The target is restriction endonuclease subunit S from Bacillota, possibly a single domain of it.

Target sequence: MFGDPQTNDKDLPVMRINEVVSLLRNGATIKQNKDRKGYPITRIETIANRTVDRSRMGYAGITDLSKYEDYILQDGDILMSHINSVTHMGKSAIYEKNADENIIHGMNLLCLRPKVNIVIPYFLYRYFQMDYFYEQVLSITKKAVNQASMTIKDLGNLTLIVPDMESQMLYVDLVRQSDKSKFYG

Starting minibinder sequence: MSLKFLLKELKKLKKRKESIFNGDNEKLDELFEKSISFLEELAKEYSKKGDDGFEDLSDEEQDEIADFFFEIIILFYQSIRESERRRRR

Folding the sequences together gives this model.
């Protein structure tokens, strides 16, 4: 099972983030208001607690999604801060879709959509919580007065180690079983 | 999943680490020691009650085990990468 991690035969490769996601981009430019009408739109503060907080959304009276189909969040999407104070760079949350909801991905958060045949979304989300990942983000962060940012290109070129799917599934199964126990118990 | 199954998986991975790596990884060795000891104590404690499943553990115990597995998995593969880099010198 174990060989050189950089090979493609039987070993998990070292991969770039761009290679493990099918989507990596900023959100739609939408002028938001406070009326809480229409479909919710993500804001920077939506992920402040490393969750997708439905109570911290923006609104713009949008009731027709036809212009925003490419920006509707999908189950397993990871939202990540790429413009913030330096301590919040790379902060992320995983989107777990409730029933039939539709949430529009707004600008100033990146959306990363995992390729599920390569990496389980929750495993990737957990990787992004590592101090090691934050250190990589810092290495590509550009600082200005009281604001930091990173580019999509630089983030996409960061590398991670992708364990075999069986290892990923073991971890995620533990998390899923833990969530069930807490929900029912 | 039973606690004995999880313990067996950790011990297997520890053996694979020892058979593959030239150098020590103190962090990884410490994680193996902590996680195996933790699971062994839990297996003993919970078997007295007739409980042996992961779902029978407290929320905190479940979270700790999941974190051990994640950290070990990541560090294990990082150690393989680090070992391969040293050999290329």
């Amino acid at each position: 099972m174990f060989g050189d991690p950089q090979t493609n035969d039987k070993d998990l490769p070292v991969m770039r983030i761009n290679e493990v996601v099918s989507l990596l981009r900023n959100g739609a430019t939408i002028k938001q208001n406070k009326d809480r009408k229409g479909y919710p739109i993500t804001r920077i503060e939506t992920i402040a607690n490393r969750t997708v907080d439905r109570s911290r959304m923006g609104y713009a009276g949008i009731t027709d999604l036809s212009k925003y189909e490419d920006y509707i969040l999908q189950d397993g999407d990871i939202l990540m801060s790429h413009i913030n104070s330096v301590t919040h760079m790379g902060k992320s949350a995983i989107y777990e879709k409730n029933a039939d909801e539709n949430i529009i991905h707004g600008m100033n958060l990146l959306c990363l959509r995992p390729k599920v045949n390569i990496v389980i979304p929750y495993f990737l989300y957990r990787y992004f919580q590592m101090d090691y990942f934050y250190e990589q983000v810092l290495s590509i962060t550009k600082k200005a007065v009281n604001q930091a940012s990173m580019t999509i290109k630089d983030l996409g070129n960061l590398t991670l180690i992708v364990p075999d799917m069986e290892s990923q599934m073991l971890y995620v199964d533990l998390v899923r079983q833990s969530d069930k126990s807490k929900f029912y118990g | 999943m039973s606690l004995k199954f999880l313990l067996k998986e950790l011990k297997k991975l520890k053996k694979r680490k020892e058979s593959i790596f030239n150098g020590d990884n103190e962090k990884l060795d410490e994680l193996f020691e902590k996680s195996i000891s933790f699971l062994e104590e839990l297996a003993k404690e919970y078997s007295k009650k007739g409980d042996d499943g992961f779902e029978d553990l407290s929320d905190e115990e479940q979270d700790e085990i999941a974190d051990f597995f994640f950290e070990i998995i990541i560090l294990f593969y990082q150690s393989i990468r680090e070992s391969e880099r040293r050999r290329r010198r």

Nothing here was measured in an experiment: the structures and the effects on binding are all computational predictions.

The first mutant, I80→Q + R81→W, had stronger predicted binding than the starting design. Both positions lie in the binder's third helix. R81 had rested against the target's V14 and I161; tryptophan kept those contacts and added L12, which Q80 also reached. A broad aromatic ring plausibly suits this aliphatic patch better than a charged side chain, although the substitutions were not tested separately. This became the best design so far.

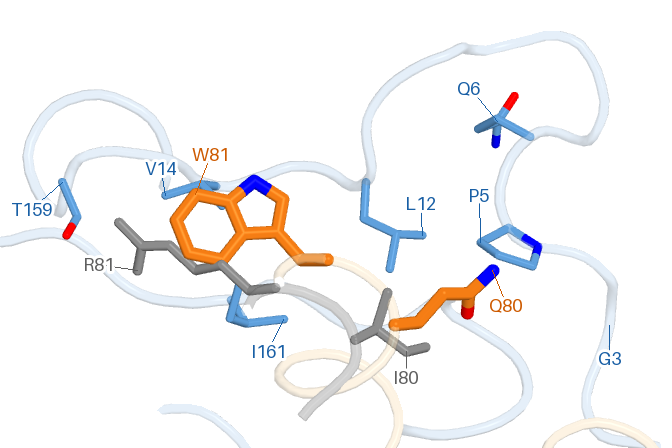
R81→W and I80→Q near the target's L12, V14 and I161, with old side chains in gray, new ones in orange and target residues in blue. Throughout, dashed lines are the polar contacts of just the one model drawn; the text goes by what most predictions agree on, which may be fewer bonds.

With K15→R + R16→K + Q62→K + W81→G, predicted binding was weaker. Glycine, having no side chain, gave up nearly all of W81's hydrophobic contact. K62 lacked the glutamine's hydrogen bonds to the target's S178 and S181, and K16 lost the arginine's hydrogen bond to the target's G3 backbone and its salt bridge with D4. R15 made no lasting contact. The binder also shifted, so the loss had several possible sources.

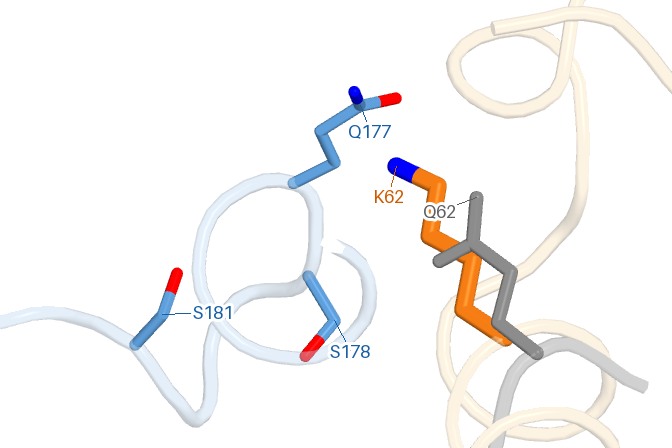
Q62→K beside the target's Q177, S178 and S181.

E9→K + F54→L + Y77→T made predicted binding far weaker. In the third helix, the short T77 still found hydrophobic neighbours but lost the tyrosine's hydrogen bond to the target's D164. In a loop, L54 no longer reached the target's S178, and in the first helix K9 only grazed the target's L170. The binder moved, and its D67 lost a salt bridge with the target's R126. Shrinking both aromatic residues may have loosened the fit.

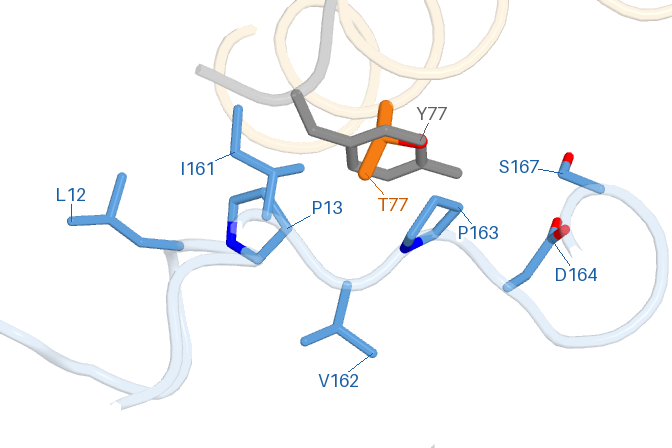
Y77→T near the target's I161, P163 and D164.

For R16→K + D29→E, predicted binding was far weaker, and the binder could not be placed reliably. R16, in the first helix, had bonded to the target's G3 and D4, whereas D29, in the second, had no regular partner. Lysine offers fewer hydrogen-bond donors than arginine, but an earlier mutant with K16 had still docked, so the contacts do not explain so large a loss.

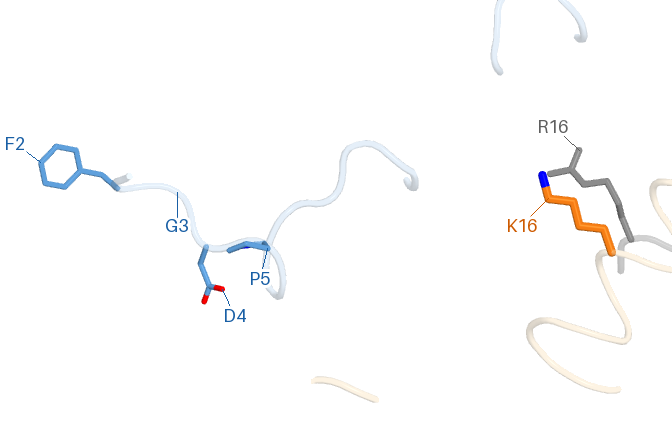
R16→K near the target's F2, G3 and D4.

The combination E9→K + I20→K + G53→K + Q78→R gave stronger predicted binding and became the best design so far. Reversing the charge at position 9 traded contact with the target's L170 for a salt bridge with its E166. R78, in the third helix, lay against the target's I161 and Y132 and hydrogen-bonded to the latter, where glutamine had only brushed I161. K20 and K53 found no stable partners. The new polar contacts may have helped, though K9 had also appeared in a much poorer mutant.

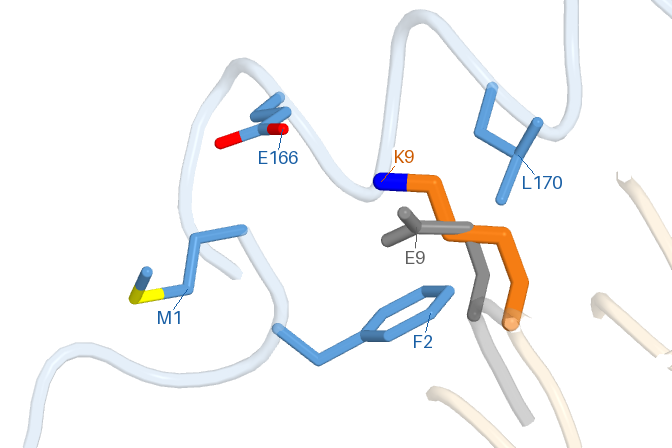
E9→K beside the target's E166 and L170.

Predicted binding became far weaker with E55→L + I73→Y, leaving no trustworthy model of the complex. The loop residue E55 had only skimmed the target's Q177 and S181, while I73, in the third helix, had sat against its P163 and S167. Tyrosine may be too bulky for that space, although the loop substitution could also have mattered.

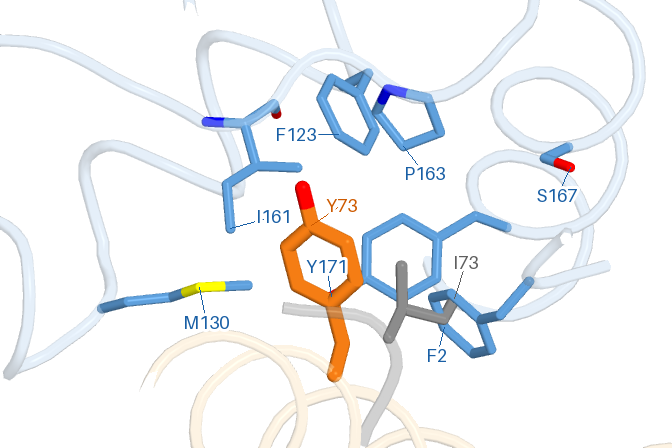
I73→Y among the target's F123, P163, S167 and Y171.

D59→H + I73→V also left predicted binding far weaker. H59, in the third helix, gained hydrogen bonds to the target's backbone at S178 and K182. V73 kept the target's P163 but exchanged S167 for F2. Meanwhile the binder's F70 and I74 lost contact with the target's R126 and F123 respectively, and Q62 lost its hydrogen bond to S178. Shortening a central side chain may have unsettled the helix's fit by more than the new bonds could repay.

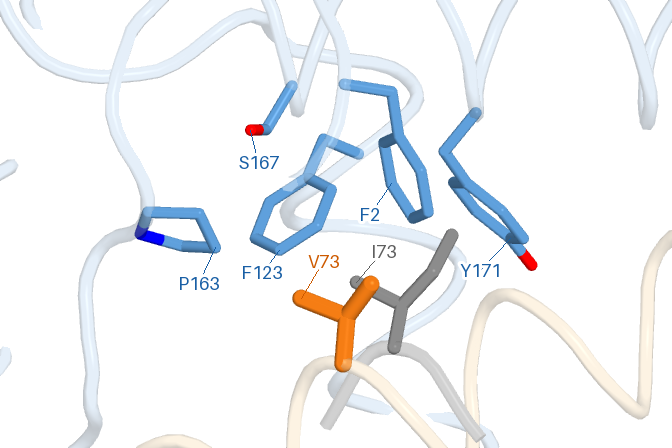
I73→V near the target's F2, P163 and S167.

The mutant K9→F + K20→Y + R78→I showed weaker predicted binding. F9 lay against the target's L170 and Y20 reached its P5, but the salt bridge to E166 was gone. I78 kept the target's I161 while losing Y132 and the hydrogen bond to it. Here, added hydrophobic surface apparently did not make up for the polar contacts it replaced.

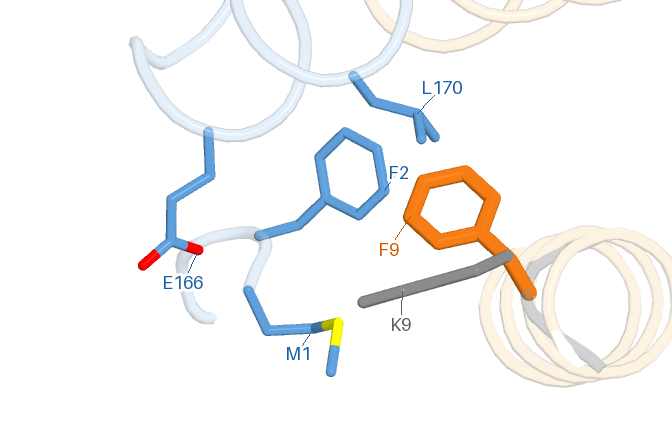
K9→F beside the target's E166 and L170.

A66→L + Y77→F + R89→Q strengthened predicted binding, giving a new best design so far. In the third helix, A66 had scarcely reached the target's Y171, L174 and V175; leucine settled against them, plausibly filling a hydrophobic gap. F77 lost the hydroxyl that had bonded to the target's D164, but its ring lay against P163, D164 and S167. The terminal Q89 made no lasting contact. The backbone of the binder's M1 gained a hydrogen bond to the target's Q177, while Q62 and R78 lost theirs to S178 and Y132, suggesting that those bonds were dispensable.

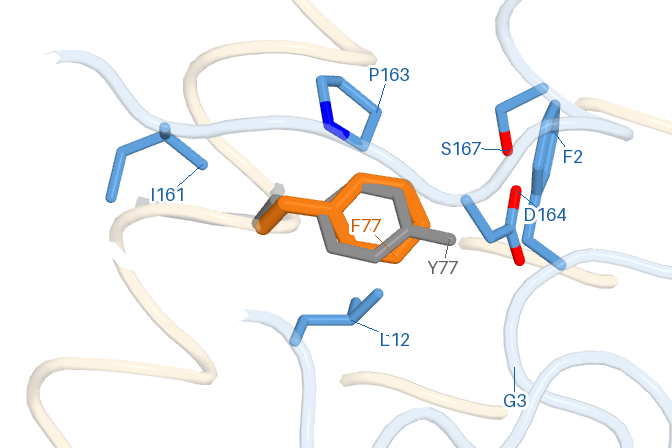
Y77→F near the target's P163, D164 and S167.

After M1→W + K9→A + F77→W, predicted binding was weaker. At the binder's N terminus, W1 kept most of methionine's contacts but lost the target's D173. A9 was too short to reach the target's L170, against which K9 now rested, and W77 exchanged the target's S167 for P13. Although Q62 regained its hydrogen bonds, the larger rings and the shorter side chain together seem to have fitted less well.

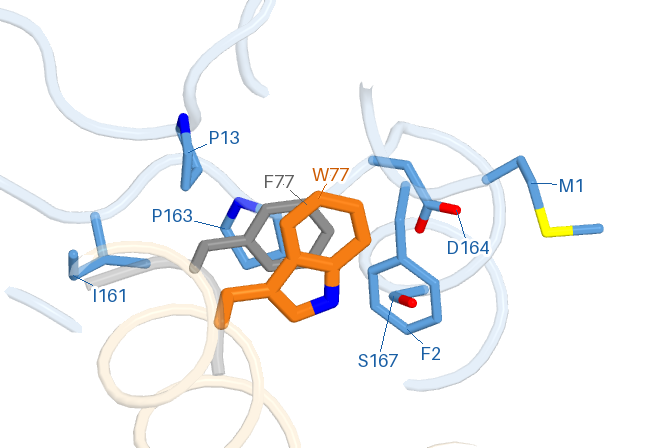
F77→W near the target's P13, P163, D164 and S167.

F5→W + L13→F + E55→Y + F69→Y likewise weakened predicted binding. In the first helix, W5 made fuller contact with the target's L170 and F13 brushed its S167. The backbone of Y55 bonded to the target's S181, while M1 lost its bond to Q177. Y69, in the third helix, kept the target's L170 and L174 as neighbours, and a hydroxyl may be unwelcome beside leucines. With so many gains, however, the contacts offer no clear explanation.

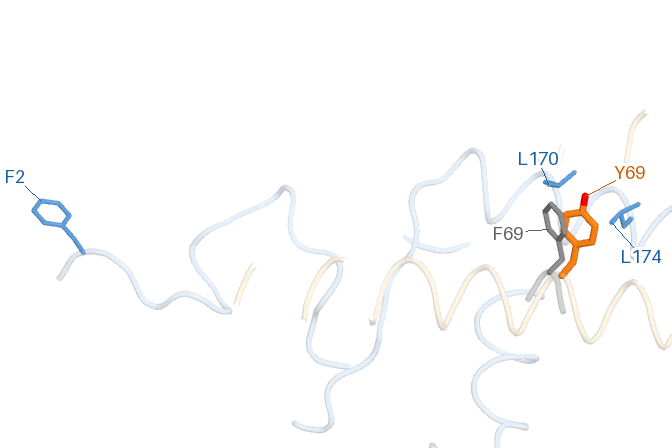
F69→Y beside the target's L170 and L174.

Introducing L13→M + D59→N + I74→T + E84→H resulted in far weaker predicted binding. I74, in the third helix, had nestled against the target's F123 and M130; threonine lost F123 and only skimmed M130 and I161. N59 and H84 gained contacts with the target's K182 and L12 respectively, and M13 had no regular partner. A smaller, polar residue facing a hydrophobic patch is the likeliest cause of the loss.

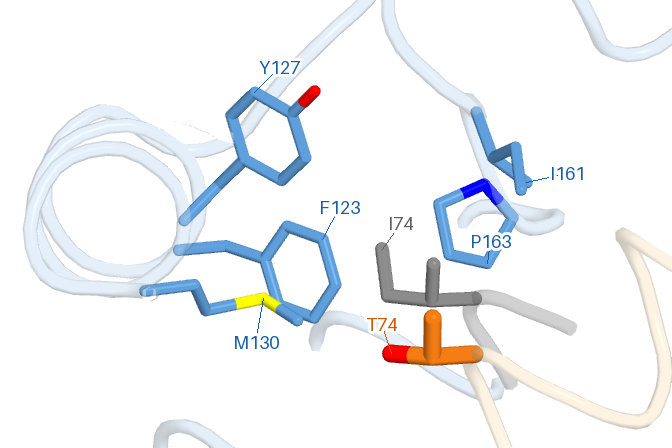
I74→T near the target's F123, M130 and I161.

With F70→V + I73→S + F77→Q, predicted binding was far weaker and no dependable placement emerged. F70 had been surrounded by the target's F123, R126, Y127, M130 and Y171. I73 had met F123, P163 and S167, and F77 had continued this hydrophobic stripe along the third helix. Making them all smaller or more polar probably removed much of the core of the interface.

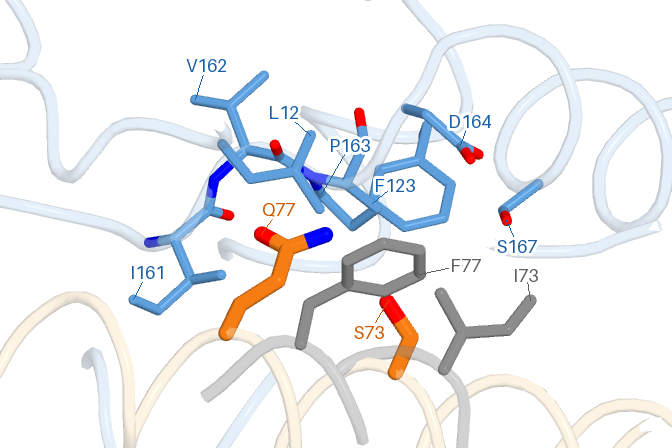
F77→Q and I73→S near the target's F123, P163 and S167, with the mutant laid onto the earlier design's pose.

K9→A + L13→V + F70→Y gave far weaker predicted binding, again with the binder's position uncertain. L13 had made no regular target contact, and an earlier mutant with A9 had still docked. Suspicion therefore falls on Y70, whose hydroxyl may not fit the largely hydrophobic pocket. Valine is a poorer helix former than leucine, though, and may have contributed.

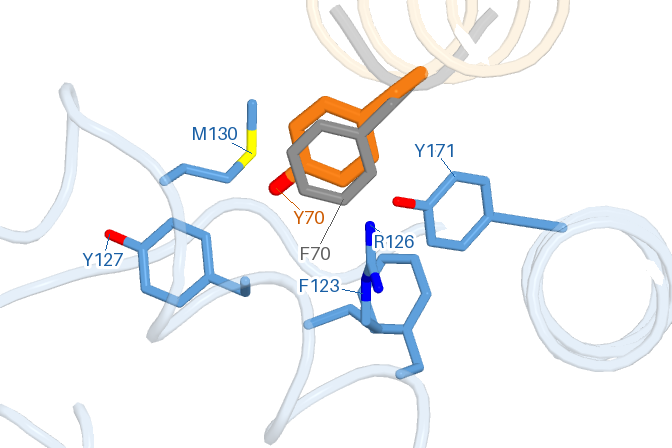
F70→Y among the target's F123, R126, Y127, M130 and Y171.

For K12→E + Q62→L, predicted binding was far weaker. Position 12, in the first helix, had no stable target partner before or after, and L62 touched the target's S178 as glutamine had. The binder's M1 lost its contact with the target's D173 and its hydrogen bond to Q177. Leucine may suit this polar edge poorly, but these modest changes do not account for the size of the effect.

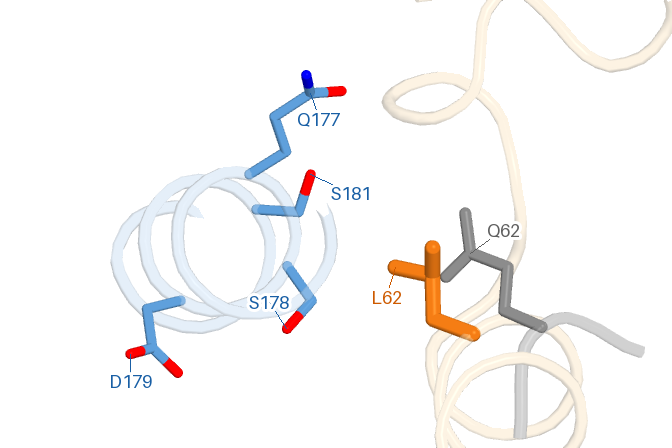
Q62→L beside the target's Q177, S178 and S181.

The pair L6→V + K20→W, both in the first helix, made predicted binding far weaker. V6 still touched the target's L174, and W20 gained contact with its F2. The binder shifted, however, and M1 lost the target's D173. A shorter, β-branched residue at 6 or the bulky ring at 20 may have altered how the helix sat.

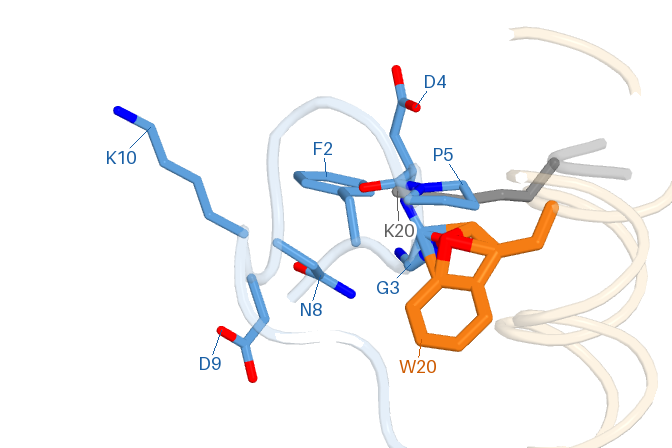
K20→W near the target's F2, G3, D4 and P5.

K4→E + R16→K + I74→V + F77→Q yielded weaker predicted binding. Positions 4 and 16 had no lasting target contacts before or after. V74 lost the target's M130 and only grazed F123 and I161, while Q77 moved from the target's D164 and S167 toward P13 and I161, keeping P163. The binder's K9 also lost the target's L170. Reduced hydrophobic bulk along the third helix is a plausible cause.

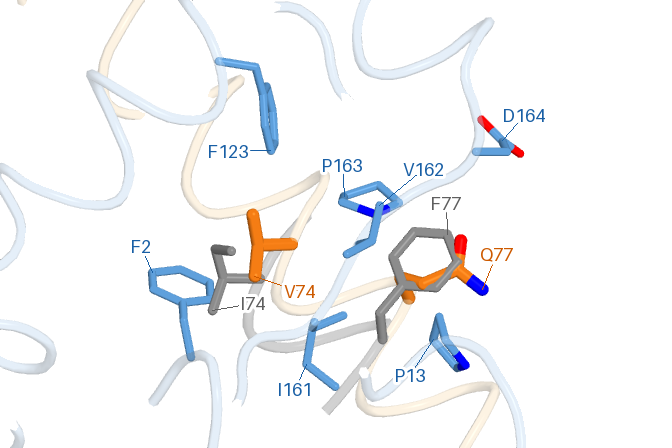
F77→Q and I74→V near the target's F123, I161 and P163.

The best design overall was the mutant that introduced A66→L + Y77→F + R89→Q, carrying forward I80→Q + R81→W and E9→K + I20→K + G53→K + Q78→R. Its predicted binding was far stronger than that of the starting design, and its interface was modelled with confidence.

Final sequence: MSLKFLLKKLKKLKKRKESKFNGDNEKLDELFEKSISFLEELAKEYSKKGDDKFEDLSDEEQDEILDFFFEIIILFFRSQWESERRRRQ

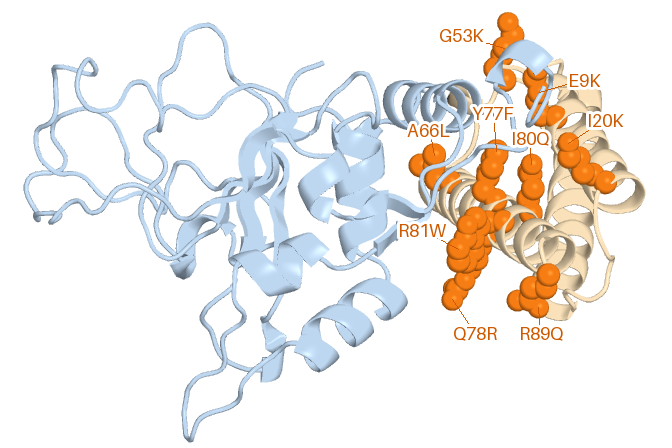
The final complex, with the target in pale blue, the binder in pale orange and the side chains that differ from the start as orange spheres.

The predictions favored a continuous hydrophobic face on the binder's third helix, though substitutions always came in groups and individual preferences remain inferences. At its centre, F70 filled the pocket formed by the target's F123, R126, Y127, M130 and Y171, flanked by isoleucines at 73 and 74. Leucine at 66 covered the target's Y171, L174 and V175, phenylalanine at 77 lay over P163, and tryptophan at 81 reached V14. The binder's M1, L6, F54 and F69 supplied further nonpolar contact around the target's L174.

At the rim, the predictions favored polar side chains: the binder's D63 and D67 formed salt bridges with the target's K180 and R126, Q62 sat by S178, and the long, basic K9 and R78 rested on L170 and I161. They argued against smaller or more polar residues at 70, 73, 74 and 81, a bulky ring at 73, a hydroxyl on F69 or F70, and threonine, glutamine or tryptophan at 77. Extra contacts at the margins generally did not improve predicted binding when the central fit was disturbed.